# Mutating a nanobody against a KTSC domain

A phenylalanine on one strand of the target offers an aromatic landing point in a site otherwise rich in arginines and aspartates. The target is a KTSC domain-containing protein from Sphingomonadales, and the binder is a nanobody (VHH). Every statement about binding here comes from predicted structures, and nothing has been measured.

Target sequence: MRAAKLNSSAIARILYDDEARTLSIWFHGSGRYVYFDVPREVFDSLRDAPSAGLYFRDKVKGRYRCISDPDRKRFRPADAA

Starting nanobody: QVQLQESGGGLVQAGGSLRLSCAASGHTSSINIYGWFRQAPGKEREFVGAIEVRLGTTSYADSVKDRFTISRDNAKNTVYLEMNNLKPEDTAVYYCAAELYLYDDDDDENDKFYWGQGTQVTVSS

In silico complex, binder last:
């Protein structure tokens, strides 16, 4: 598992599962999407991109099948108590 | 901890059908997503399809769209892969996977996919 919190107006966090070859993206305010069959290089590039939002739009959006997981929008359940 | 057990694999002629089953046990109430993946000899494991538990939303790889259907029996904690119009290129070991939503702050190691042992599907020409 490889994780990064991003300094981006669009994307809060990304997670890559090397075994499943999945890229999870948490968008600000909208929860998690899981992208399938994503090369590890795409995660590395998204993590290091000058604009993660533009990289996502140009290189990820529409290129990989994905599924929305709206219940995974919280990062800090203890803070909610 | 989740355990997954696939069944229903076998040998089938091209154009035939099979239904795979994946029975989940353990902390099944924490499962957010079930997935089906496959791996042919000499190839990387590839996505086949997935179902999100709460809404029932599905997603499929382009290579299997309209031929494969994922369904779930919530009462039995079982996910199915119905495969129709099978082709020799569908020959692979098929894996069931589940991703858990475990209540833990920023600990990403608790959010990994758990895997079954796989079941062989062989499609003869």

Numbering runs sequentially along each chain, not by an antibody scheme. That phenylalanine, target F36, lies against the nanobody's F37, F47 and A50. CDR2 meets target residues 66–71, and the long, acidic CDR3 reaches several target arginines. Each step mutates the best design so far, the parent sequence, and is compared with it.

## Step 1: K112H

With K112H in CDR3, predicted affinity falls sharply. Histidine rests on target M1 as lysine does, but the pose shifts and binder D111 loses its salt bridge to target R72. The local contact does not explain so large a drop. The parent sequence stays.

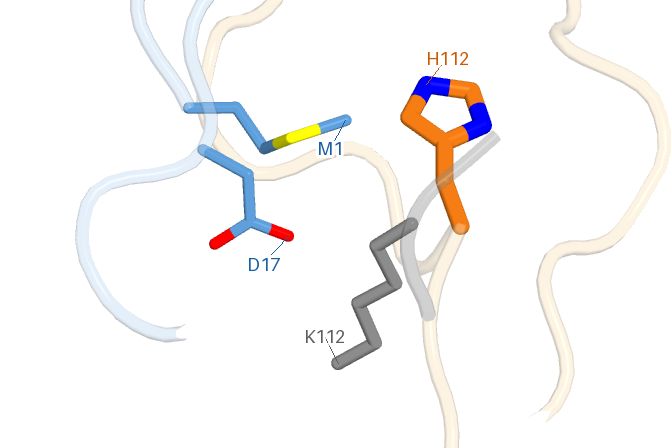
K112H near target M1 and D17, with the old side chain gray, the new one orange and target residues blue. Only one of the repeated predictions is pictured each time, with dashes for its possible hydrogen bonds; the description keeps to bonds found in a majority of the models.

## Step 2: R54N

R54N, in CDR2, is expected to reduce affinity greatly. The arginine lies against target D71 and forms a salt bridge with it, whereas the variant cannot be placed reliably on the target. Asparagine, short and polar, may replace neither the charge nor the packing. It is discarded.

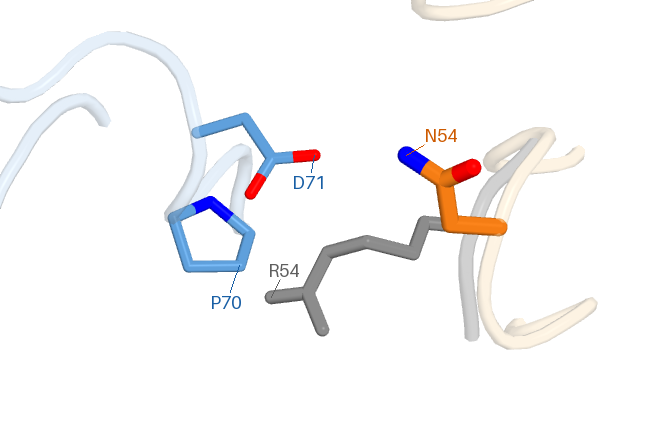
R54N laid onto the earlier pose, beside target P70 and D71.

## Step 3: E99D, L100Y and D111F

Computed binding goes up with the CDR3 mutations E99D, L100Y and D111F. D99 keeps the salt bridge to target R32, and position 100 has no lasting contact either way. Position 111 trades a salt bridge with target R72 for packing against L15, W26, R32, R72 and F75.

An aromatic ring suits both hydrophobic neighbors and the flat ends of arginines, so F111 is a plausible contributor, though it is not tested alone. All three enter the parent sequence.

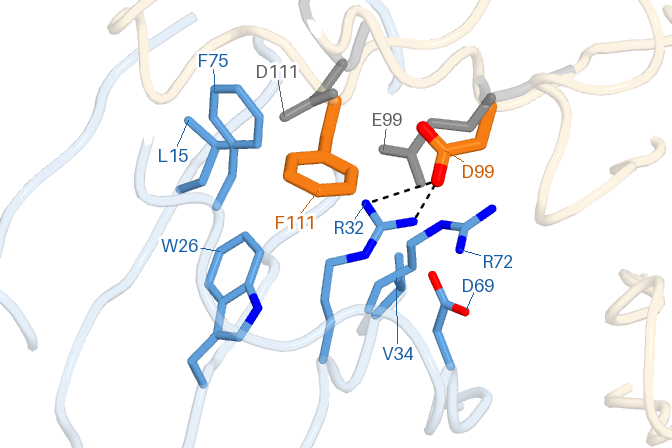
D111F and E99D among target L15, W26, R32, D69, R72 and F75.

## Step 4: L102F

L102F leaves predicted affinity essentially unchanged. Neither side chain at this CDR3 position touches the target consistently, so the ring probably has nothing to gain. Leucine remains.

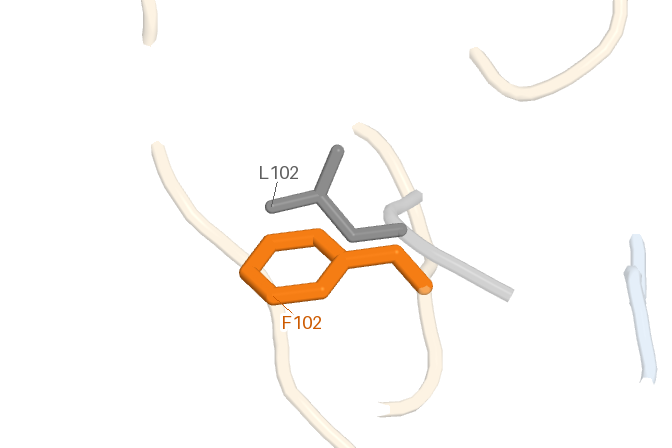
L102F, with no target residue close enough to draw.

## Step 5: I33W, R54I and F113H

Combining I33W (CDR1), R54I (CDR2) and F113H (CDR3) makes the modelled interaction much weaker. In the parent sequence, I33 touches target V34 and D69, R54 pairs with D71, and F113 covers A20 and T22. The variant has no dependable pose, so blame cannot be assigned. None is kept.

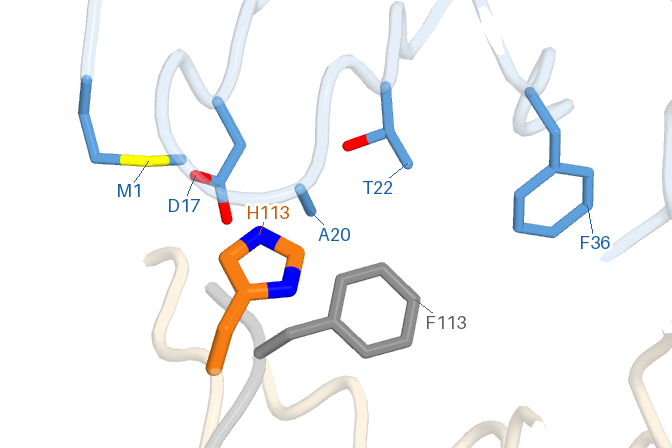
F113H laid onto the earlier pose, near target D17, A20, T22 and F36.

## Step 6: S59E, D105S and F113G

The set of S59E (CDR2), D105S and F113G (both CDR3) is computed to be highly unfavorable. Binder S59 normally hydrogen-bonds to the backbone of target C66, while D105 has no stable partner. No convincing complex emerges. Glutamate may crowd the target strand, and glycine removes the ring covering target A20 and T22. The set is dropped.

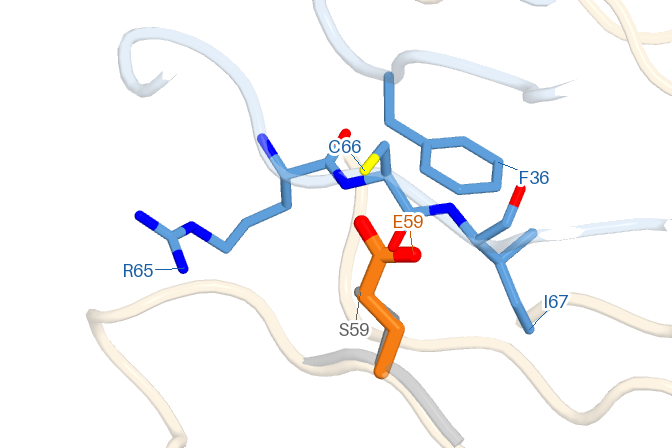
S59E laid onto the earlier pose, near target R65, C66 and I67.

## Step 7: Y103F

Computed binding holds steady after Y103F in CDR3. Tyrosine only grazes target F75 and phenylalanine makes no persistent contact, suggesting that the hydroxyl matters little. The parent sequence is retained.

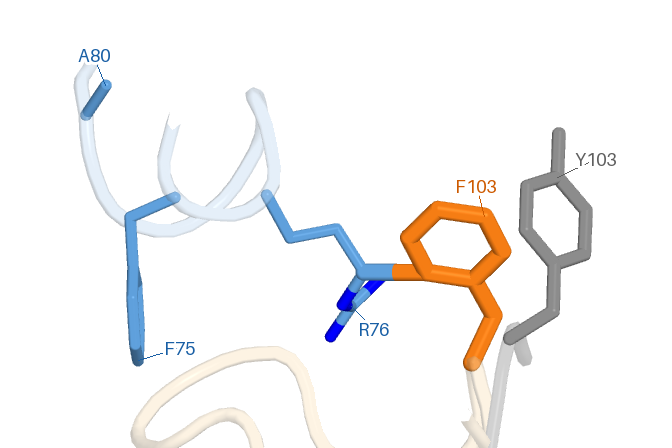
Y103F near target F75, R76 and A80.

## Step 8: F113W

Predicted affinity rises with F113W in CDR3. Tryptophan preserves the backbone hydrogen bond to target D17 and the packing on A20 and T22. It adds packing against D17 and F36, plus a hydrogen bond to T22. The larger indole, with its NH donor, appears to fit this partly polar patch more fully. W113 is carried forward.

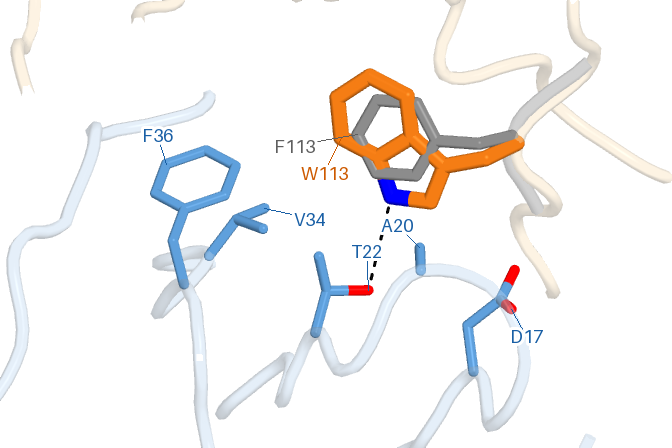
F113W beside target D17, A20, T22 and F36.

## Step 9: I33Y, R54L and T57I

I33Y in CDR1, with R54L and T57I in CDR2, sends computed binding far down. Y33 gains hydrogen bonds to the backbone of target S68 and D69, but L54 gives up the D71 salt bridge and I57 only brushes the target. The pose moves, and binder N32 loses target D69. New hydrogen bonds need not pay for a rearranged interface, and these mutations are set aside.

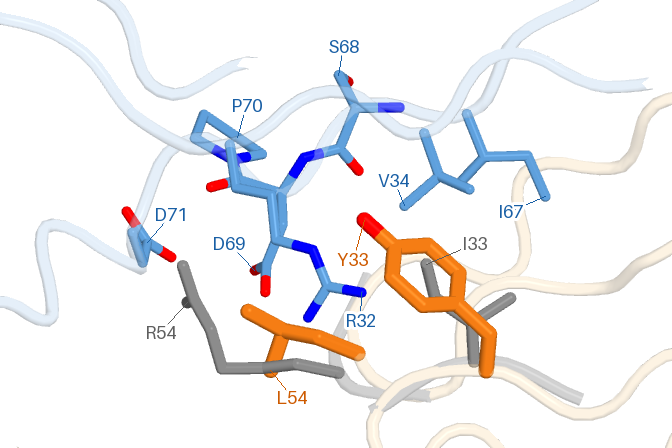
I33Y and R54L near target V34 and the stretch from I67 to D71.

## Step 10: I51W, S59Q and K112Y

Together, I51W and S59Q (CDR2) and K112Y (CDR3) are expected to reduce affinity severely. I51 and K112 sit at the fringe of the interface, while S59 bonds to target C66 and touches I67. The variant's placement is uncertain. Added bulk beside that strand could be responsible, but step 1 shows that position 112 is also sensitive. The parent sequence stands.

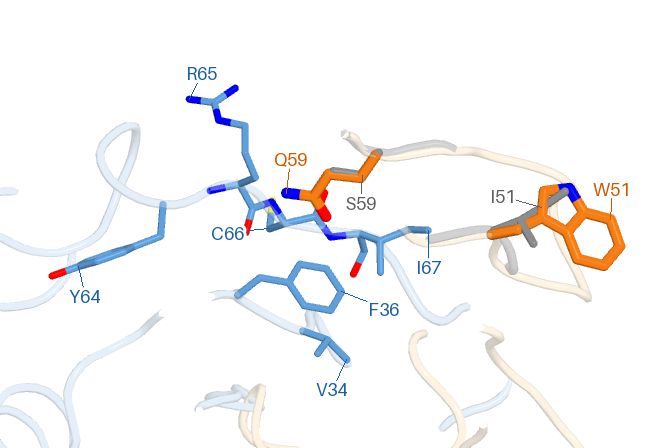
S59Q and I51W laid onto the earlier pose, near target F36, C66 and I67.

## Step 11: T57E, D107E and W113Y

The modelled interaction gets weaker with T57E (CDR2), D107E and W113Y (both CDR3). In a shifted pose, E57 gains hydrogen bonds to target S68, but position 107 loses its backbone bond to R76. Y113 lacks tryptophan's hydrogen bonds and its packing on target T22 and F36, a likely cost given step 8. All three are left behind.

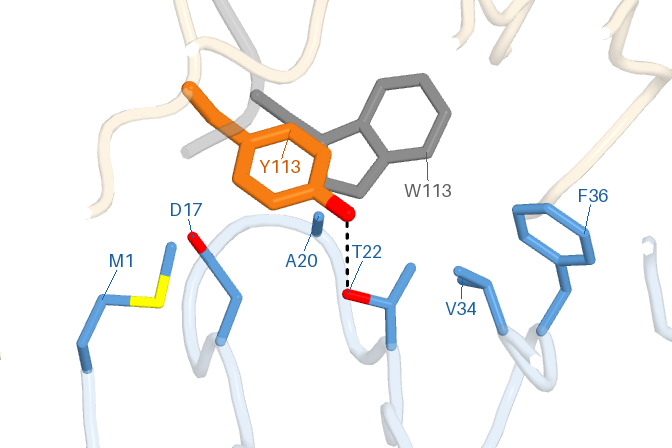
W113Y near target D17, A20, T22 and F36.

## Step 12: R54K, S59Y and D108Y

For R54K and S59Y (CDR2) with D108Y (CDR3), predicted affinity falls steeply. K54 maintains the salt bridge to target D71, while Y108 swaps one with K5 for packing on K5 and R13. Y59 still touches target I67 but loses the C66 hydrogen bond, making it a reasonable suspect. The parent sequence is unchanged.

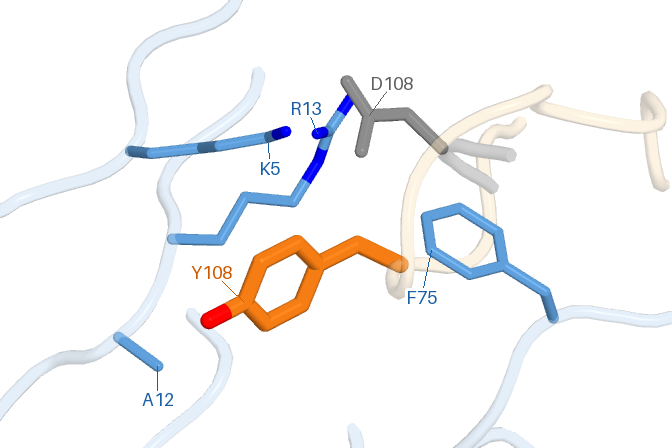
D108Y near target K5, A12, R13 and F75.

## Step 13: R54L, Y103R and D108Y

R54L (CDR2) with Y103R and D108Y (CDR3) is computed to be roughly neutral. L54 lies against target P70 and D71, R103 gives up contact with P77, and Y108 packs on K5 and R13 while hydrogen-bonding to K5.

The D71 salt bridge is thus dispensable in this combination, perhaps because packing compensates. The result also suggests that R54L and D108Y do not alone explain steps 9 and 12. Nothing is adopted.

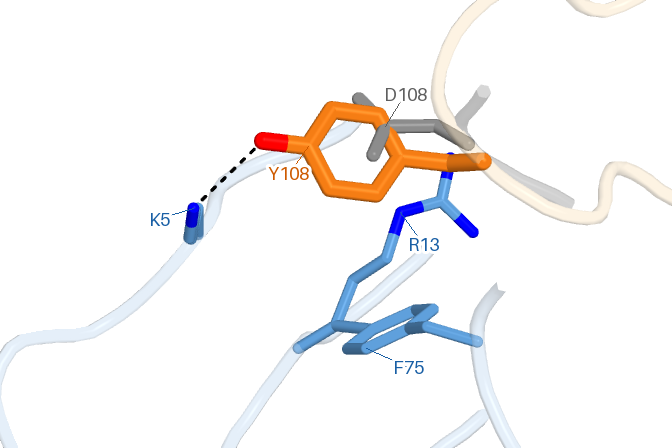
D108Y beside target K5, R13 and F75.

## Step 14: N32A, E52L and Y101L

N32A (CDR1), E52L (CDR2) and Y101L (CDR3) are jointly expected to enhance affinity. Binder E52 sits close to the like charges of target D69 and D71, whereas neutral L52 packs against D69. Binder A32 gives up a hydrogen bond to D69, and position 101 remains peripheral. Relief of repulsion is a plausible cause, though not isolated. All three join the parent sequence.

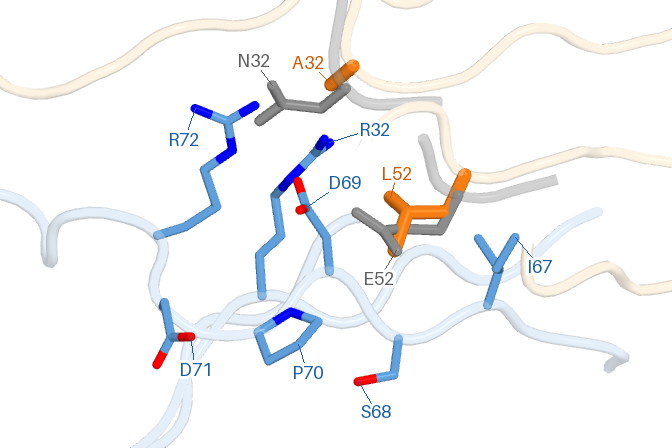
E52L and N32A near target R32, D69, P70, D71 and R72.

## Step 15: L52R, E109D and W113F

Computed binding goes down markedly with L52R (CDR2), E109D and W113F (both CDR3). As the pose shifts, R52 hydrogen-bonds to target S68 but forms no salt bridge with the nearby aspartates. The shorter D109 loses target R13 and R72, and F113 retains only A20. These CDR3 losses may outweigh the new bonds, and the variant is passed over.

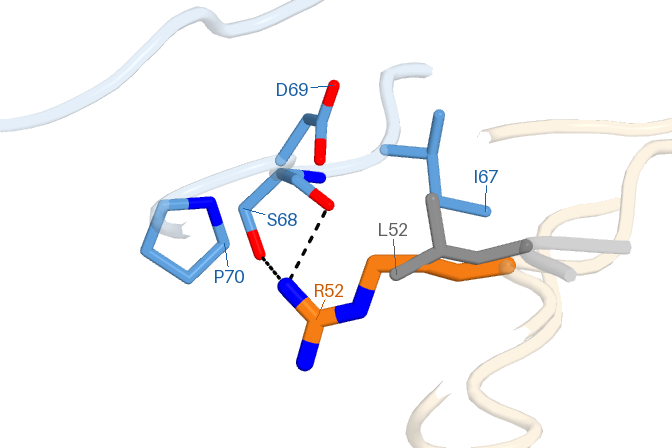
L52R beside target I67, S68, D69 and P70.

## Step 16: T57L, T58Y and D106E

T57L and T58Y in CDR2, plus D106E in CDR3, are computed to be unfavorable. These positions hardly touch the target before or after, so their own contacts explain little. The pose shifts, parting binder I33 from target V34 and binder F47 from target R65. The parent sequence is kept.

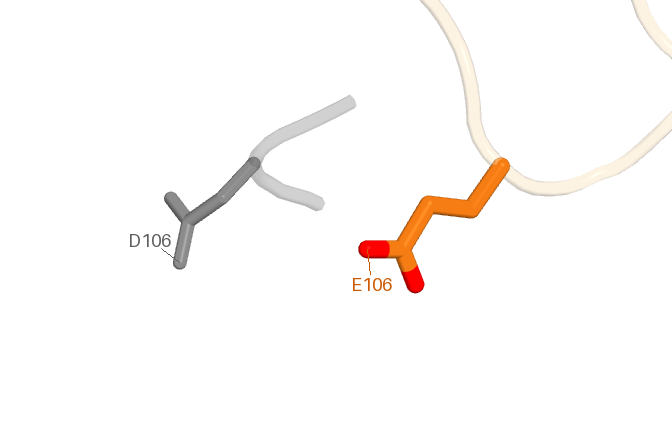
D106E with the old binder laid onto the new pose and no target residue near enough to draw.

## The resulting design

The best design comes from step 14 and carries N32A, E52L, E99D, L100Y, Y101L, D111F and F113W. Its predicted affinity is far above the starting nanobody's, and its interface is modelled with confidence.

Final sequence: QVQLQESGGGLVQAGGSLRLSCAASGHTSSIAIYGWFRQAPGKEREFVGAILVRLGTTSYADSVKDRFTISRDNAKNTVYLEMNNLKPEDTAVYYCAADYLLYDDDDDENFKWYWGQGTQVTVSS

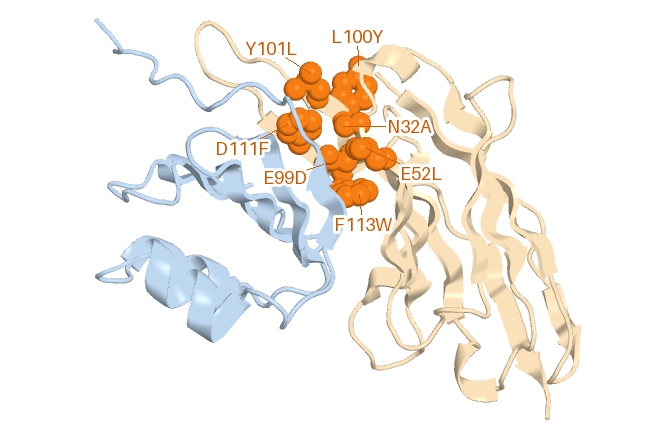
The final complex, with the target pale blue, the binder pale orange and mutated side chains as orange spheres.

## What this target wants

The predictions favor an aromatic core: binder F37 and F47 on target F36, tryptophan at 113 across target D17, A20, T22 and F36, and phenylalanine at 111 against target W26, R32 and R72. Tryptophan at 113 has the clearest support, since it is tested alone.

Around this core, the favored design pairs binder D62, D99 and E109 with target R65, R32 and R72, respectively, and binder W115 with target E19 and A20. Near target D69 and D71, it has neutral leucine at 52 and arginine at 54, although leucine at 54 is tolerated in one combination. Serine at 59 supplies a compact hydrogen bond to the target's C66 backbone.

The predictions argue against asparagine at 54 and histidine at 112. Evidence from combined mutations also discourages larger side chains at 33 and 59, smaller ones at 113 and shortening E109. Conservative changes at 102 and 103, which have little contact with the target, bring no computed gain.